The site on this DUF1918 domain-containing protein, from a Microthrixaceae bacterium, posed a mixed chemical problem. Its strands and loops set tryptophans, prolines and other nonpolar side chains among arginines, aspartates and a histidine, so a binder had to cover greasy surface while accommodating the charges nearby.

Target sequence: MASESAPSTFKAHQKVVAAVDLPDVPAGTRGKVMMRTGFSWIRYRVRFDNGVEVPWLDDRHLVAVGEYEAPAEEAGEPTGAGA

Starting nanobody (VHH): QVQLVESGGGLVQAGGSLRLSCAASGSISKILEMGWYRQAPGKQRELVAAIEWLGLTRYADSVKGRFTISRDNAKNTVYLQMNSLKPGDTAVYYCNLVDDSGNEYYYYWGQGTQVTVSS

The predicted pose of the binder on its target:
Amino acid sequence: MASESAPSTFKAHQKVVAAVDLPDVPAGTRGKVMMRTGFSWIRYRVRFDNGVEVPWLDDRHLVAVGEYEAPAEEAGEPTGAGA
Amino acid sequence: QVQLVESGGGLVQAGGSLRLSCAASGSISKILEMGWYRQAPGKQRELVAAIEWLGLTRYADSVKGRFTISRDNAKNTVYLQMNSLKPGDTAVYYCNLVDDSGNEYYYYWGQGTQVTVSS
């Protein structure tokens, strides 16, 4: 029995990263899925660690925390670990 | 209370083009997405194309490269340019709008416009 599967789907409360720049949220900012809506095309509302909540994102806007790769020009700059 | 008014449907020969329009009016809070769905007799309504508030688009595989969705934010209007039409594109096309009231998403649908592609 084939089941529907959507590539790059996220669960409620899953930690994610902005894959691209979003309004007031730079690419690379971490956040948490607060709500998901849809069946075959799922959209997410995400609360980012900088305090910004962004609605109606999909799998082109988000990646799982372990899947984010920063652009090469940022490779020498460590992200803050003491936050 | 949002009203969606579709226009641009009609009868066209295979290979031809049509441009659909959908204008939204009424008490709109924040448009998250506008798009087009279609339904042929005896079939389920299916997504054709959508454009969301950040400007990204999505298309059904069957229309990629032939259909283009665009919007005019000043008029709260979305357009569907349909080129290289095939008889299989025959359906009623419905405009859809998703509005964010802050706590809930509201979904609105137009009355539909018929597109008929003759061979």

All structures and binding effects here were predicted by computation, not measured at the bench. Numbering runs sequentially along each chain rather than following an antibody scheme.

At the start, the binder's three CDR loops converged on target Trp56, while binder Glu33, Leu47, Ala50 and Arg58 gathered around target Trp41. Each trial modified the parent, meaning the best design so far, and only replacements from improved designs were carried forward.

## Trial 1: Y105H

Binding after Y105H was predicted to weaken. Binder Tyr105, in CDR3, had rested against target Met35, Thr37 and Trp56, whereas the histidine variant could not be placed reliably. The smaller, more polar ring probably covered this patch less well.

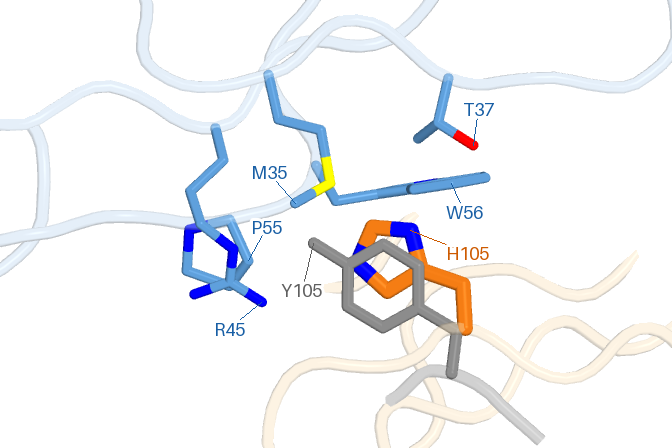
Y105H, with the old side chain gray, the new one orange, and target Met35, Thr37, Arg45, Pro55 and Trp56 blue. These views use one predicted model apiece and draw its polar contacts as dashes; only those that persist from model to model count as bonds in the text.

## Trial 2: R58H+Y105H

R58H+Y105H put predicted binding below the parent's, and the binder sat differently. In CDR2, His58 lost the arginine's salt bridge to target Asp59 and touched target Trp41 and Trp56. Binder His105 met target Met34 and Met35 but left Thr37 and Trp56. Since Y105H had hurt alone, it was the likelier cause.

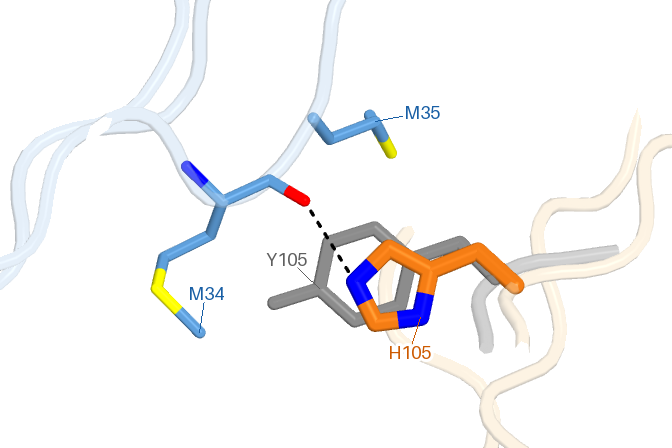
Y105H beside target Met34 and Met35, with the old binder laid onto the new pose.

## Trial 3: K30S+R58H+N103Y

What K30S+R58H+N103Y did was boost predicted binding, making this the new parent. Binder His58 kept the contact with target Trp41, giving up the salt bridge to target Asp59 but also removing a positive charge beside target Arg60. Binder positions 30 (CDR1) and 103 (CDR3) made no lasting contact before or after. Relief of repulsion was a plausible explanation, though no replacement was isolated.

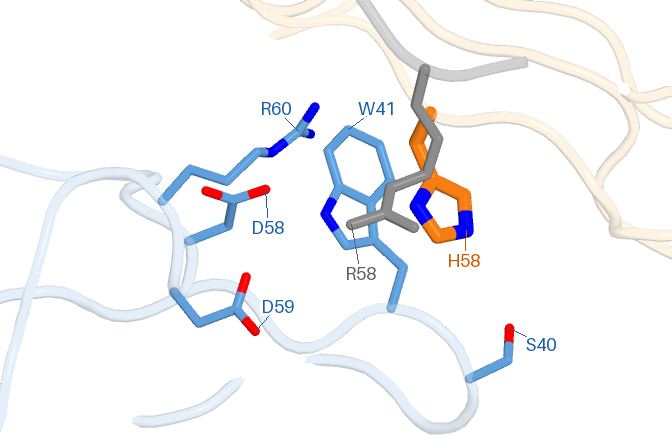
R58H among target Ser40, Trp41, Asp58, Asp59 and Arg60.

## Trial 4: V98M

Predicted binding after V98M fell sharply. Binder Val98, in CDR3, had pressed against target Trp56, and with methionine no dependable pose emerged. The longer side chain may not have fitted beside the indole ring.

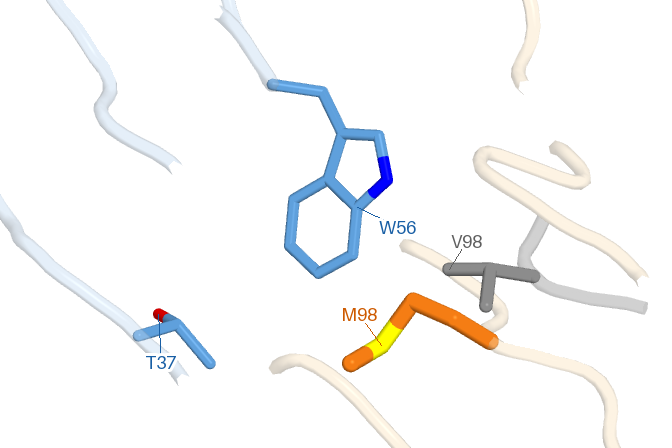
V98M beside target Thr37 and Trp56.

## Trial 5: L54G

L54G sent computed binding far below the parent's. Binder Leu54, in CDR2, had covered target Pro23 and His61, and the variant found no convincing placement. Glycine presumably removed that packing and may also have loosened the loop.

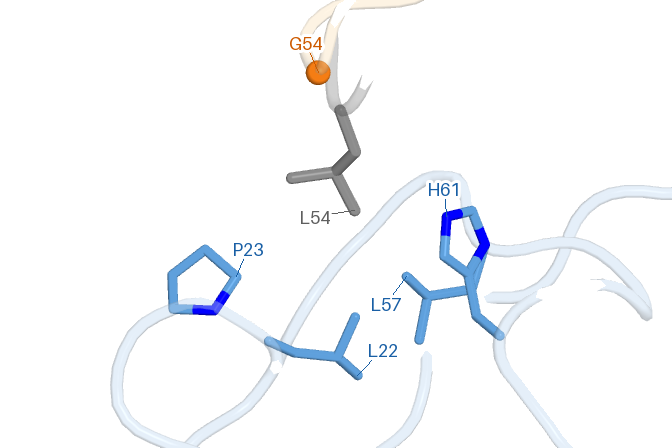
L54G near target Leu22, Pro23, Leu57 and His61.

## Trial 6: L56I

The effect of L56I was to reduce predicted binding greatly. At this CDR2 position, leucine and isoleucine both lay against target Arg60 and His61, so the contacts did not explain the loss. Isoleucine branches closer to the backbone, which the loop may have tolerated poorly.

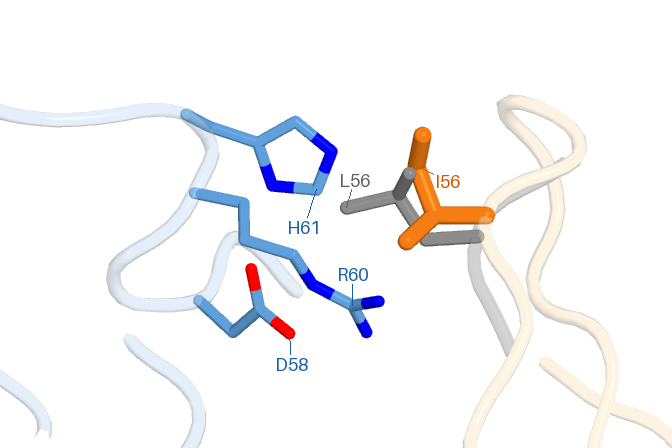
L56I beside target Asp58, Arg60 and His61.

## Trial 7: Y105G

Binding after Y105G was predicted to be much weaker. The parent's Tyr105 touched target Met35 and Trp56 and hydrogen-bonded to target Arg45; the glycine variant had no reliable pose. Losing the whole side chain apparently cost both a broad packing face and a polar anchor.

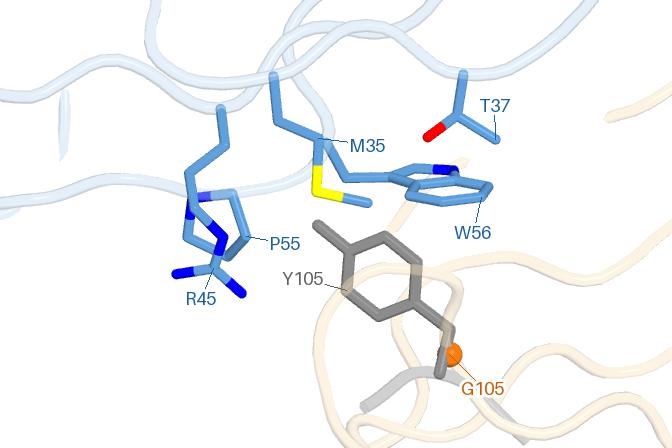
Y105G laid onto the earlier design's pose, near target Met35, Thr37, Arg45, Pro55 and Trp56.

## Trial 8: E52T

E52T raised predicted binding above the parent's and was kept. In CDR2, Glu52 had touched target Trp41, whereas Thr52 reached target Trp56 as well. An uncharged side chain probably suited these rings better, because a carboxylate is costly to strip of water.

Elsewhere, binder Leu56 gained contact with target Asp58, and binder Tyr103 with target Met34 and Met35, while binder Trp53 and Tyr107 eased off target Trp56.

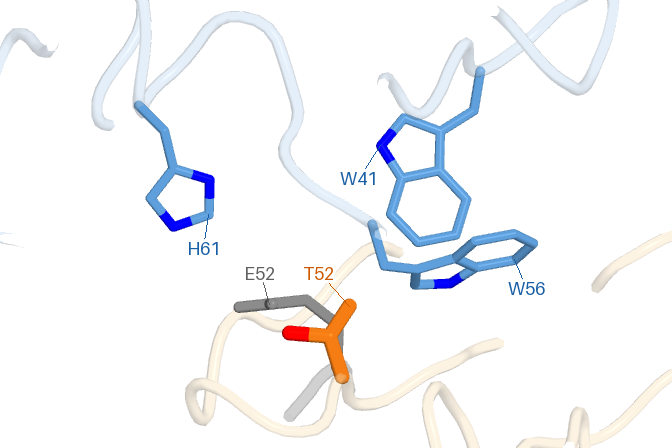
E52T beside target Trp41, Trp56 and His61.

## Trial 9: G102Y

What G102Y did was leave predicted binding about as it was, so the parent stood. The backbone of binder Gly102, in CDR3, had hydrogen-bonded to target Arg45, while tyrosine made no persistent contact. That bond seemed dispensable.

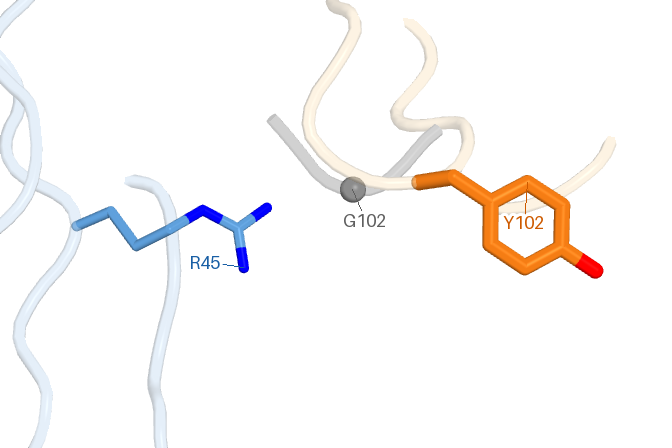
G102Y near target Arg45.

## Trial 10: L54E+Y105N

Modelled binding after L54E+Y105N dropped steeply. Binder Leu54 had leaned on target Pro23, and binder Tyr105 on target Met35 and Trp56; the variant could not be positioned with confidence. Both replacements offered polar groups to nonpolar surfaces, a likely mismatch, but their shares could not be separated.

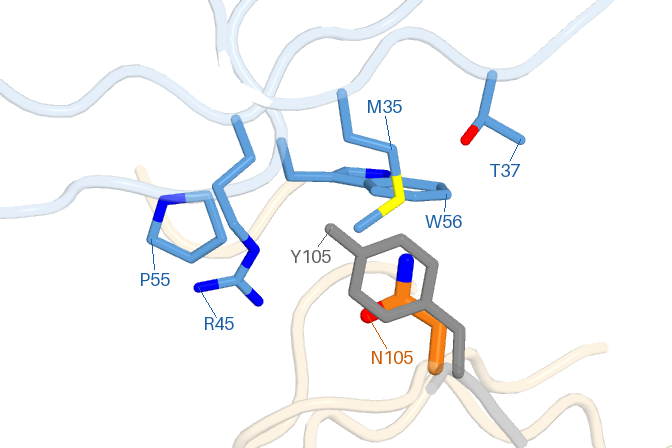
Y105N near target Met35, Thr37, Arg45, Pro55 and Trp56.

## Trial 11: I28L

I28L held predicted binding roughly level with the parent's and was not kept. Neither side chain at this CDR1 position engaged the target steadily, so exchanging the isomers presumably mattered little.

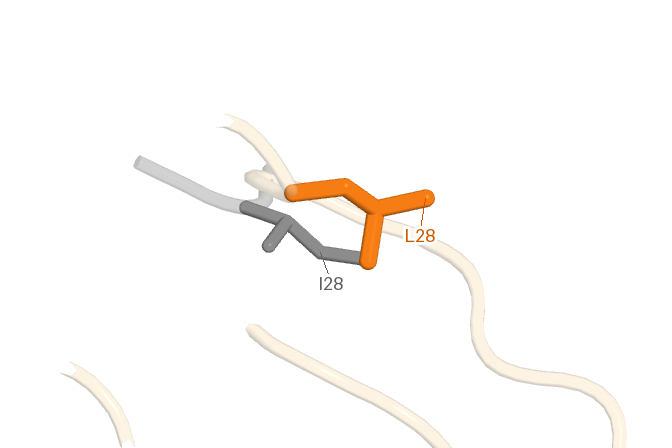
I28L, with no target residue close enough to be drawn.

## Trial 12: L32V

L32V essentially left computed binding where it was, and leucine stayed. Like Leu32, binder Val32 in CDR1 nestled against target Pro55 and Trp56, suggesting that a shorter nonpolar side chain sufficed.

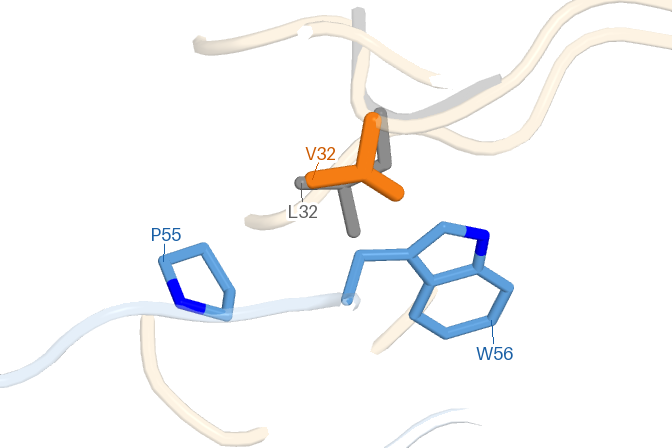
L32V beside target Pro55 and Trp56.

## Trial 13: H58M

Predicted binding after H58M was about unchanged, so histidine remained. Both binder side chains lay against target Trp41. This CDR2 position apparently needed no ring, and the result fitted the idea that avoiding positive charge near target Arg60 was useful.

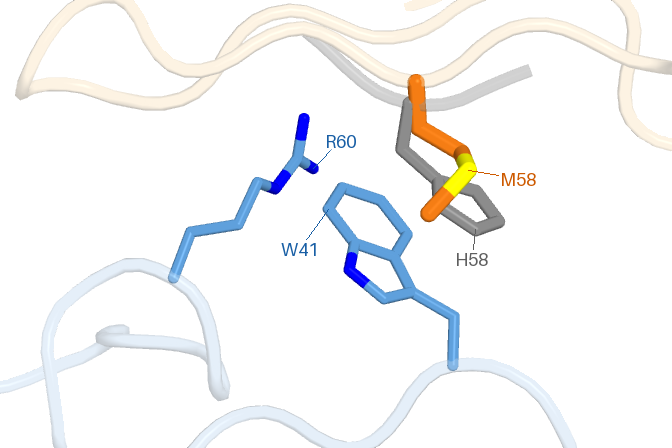
H58M near target Trp41 and Arg60.

## Trial 14: T57W+H58V+Y105A

T57W+H58V+Y105A drove predicted binding far below the parent's. In CDR2, Trp57 kept the backbone hydrogen bond to target Arg60 and added contact with target Gly82, Val58 still touched target Trp41, and Leu56 lost target Asp58. Binder Ala105 retained target Trp56 but lost Met35. Earlier trials made the missing tyrosine a suspect, though the other replacements could have contributed.

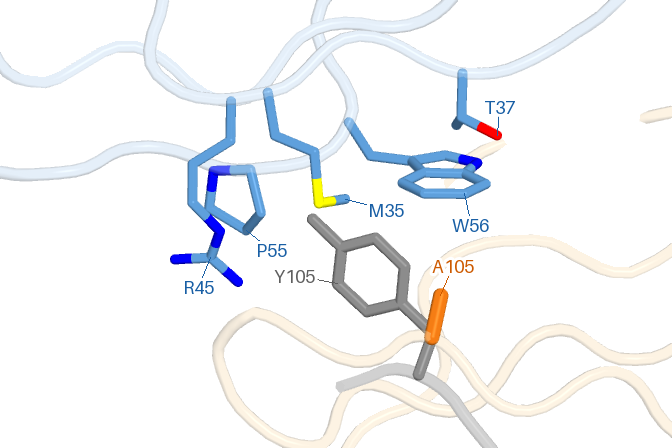
Y105A near target Met35, Thr37, Arg45, Pro55 and Trp56.

## Trial 15: L32T+Y103H+Y107N

What L32T+Y103H+Y107N did was cut predicted binding severely. Binder Thr32 kept target Trp56 but lost Pro55. The parent's Tyr103 had by now settled against target Met34, Met35, Arg45 and Glu53, hydrogen-bonding to the last, and histidine held none of these. Binder Tyr107, in CDR3, had only grazed target Thr37 and Trp56, and asparagine made no stable contact. The combined loss of packing probably mattered, but no single replacement could be blamed.

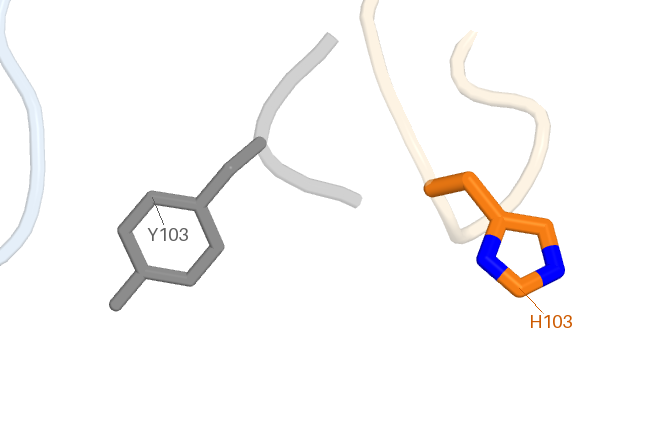
Y103H, with the old binder laid onto the new pose and no target residue near enough to draw.

## Trial 16: W53D+G102Y

Binding after W53D+G102Y was predicted to be far weaker, with no trustworthy pose. Binder Trp53, in CDR2, had spread across target Pro23, Val54 and Pro55 and hydrogen-bonded to the Pro55 backbone, while binder Gly102 had bonded to target Arg45. Because G102Y alone had changed little, replacing the broad indole with a small, charged aspartate was the probable cause.

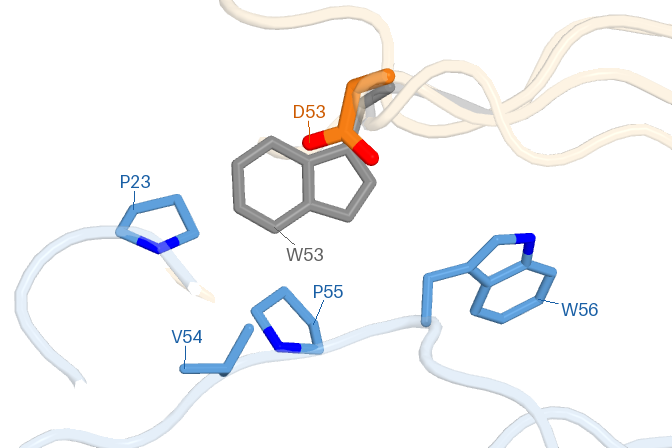
W53D laid onto the earlier design's pose, near target Pro23, Val54, Pro55 and Trp56.

## Trial 17: G102W

G102W left modelled binding nearly flat against the parent's and was not adopted. Binder Trp102 lost the glycine's backbone hydrogen bond to target Arg45 and found no steady partner, while binder Tyr103 slipped off target Met34 and Met35. Those contacts appeared to contribute little.

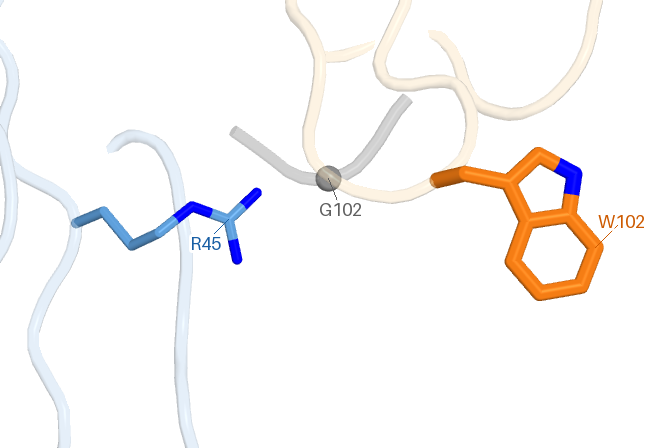
G102W near target Arg45.

## Trial 18: T52M+L56E

The effect of T52M+L56E was to strengthen predicted binding, and both CDR2 replacements were kept. Binder Met52 retained target Trp41 and Trp56 and extended to target Leu57, Asp58 and His61. Binder Glu56 left target Asp58, stayed against target Arg60 and His61, and added a hydrogen bond to that histidine. Binder Trp53 returned to target Trp56 and hydrogen-bonded to its backbone, while binder Tyr103 lost target Met34, Met35 and Arg45.

Methionine plausibly filled space that threonine could not reach, and glutamate may have suited its basic neighbours, but neither was tested alone.

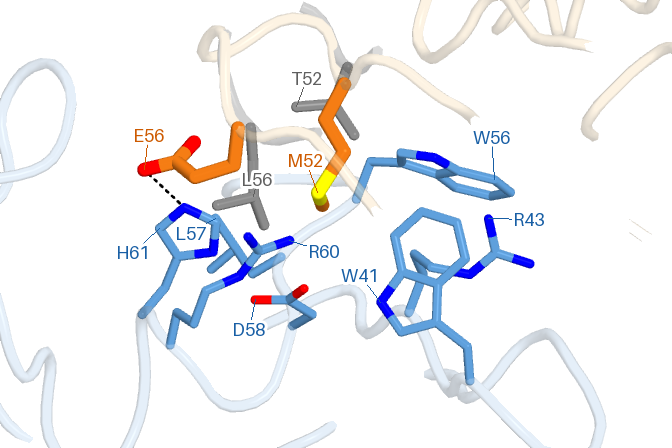
T52M+L56E among target Trp41, Arg43, Trp56, Leu57, Asp58, Arg60 and His61.

## The design and the site

The best design came from trial 18. It carried K30S+E52M+L56E+R58H+N103Y relative to the start and was predicted to bind far better, with a confidently modelled interface.

Final nanobody: QVQLVESGGGLVQAGGSLRLSCAASGSISSILEMGWYRQAPGKQRELVAAIMWLGETHYADSVKGRFTISRDNAKNTVYLQMNSLKPGDTAVYYCNLVDDSGYEYYYYWGQGTQVTVSS

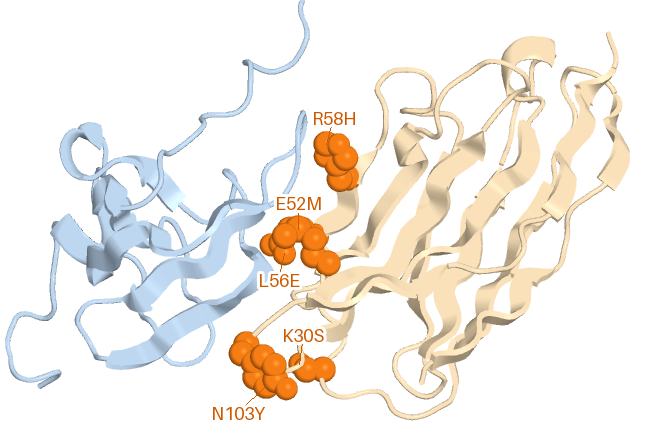
The whole final complex, with the target pale blue, the binder pale orange and side chains that differ from the start as orange spheres.

The predictions favored close coverage of the target's Trp41 and Trp56. Binder Leu47, Ala50 and His58 lined the first, binder Leu32, Trp53, Val98 and Tyr105 lined the second, and binder Glu33 and Met52 touched both. Salt bridges from binder Glu33 to target Arg43 and from binder Asp100 to target Arg45 persisted, though neither was tested.

On the binder, they favored large aromatics at 53 and 105, leucine at 54, compact valine at 98, and leucine or valine at 32. Position 52 did best uncharged, particularly as methionine paired with glutamate at 56, and 58 accepted histidine or methionine. Positions 28 and 102 tolerated change without benefit. The changes to avoid were shrinking the side chains at 54 or 105, lengthening 98, placing isoleucine at 56 and, less certainly, putting an acid at 53 or a positive charge at 58 beside target Arg60.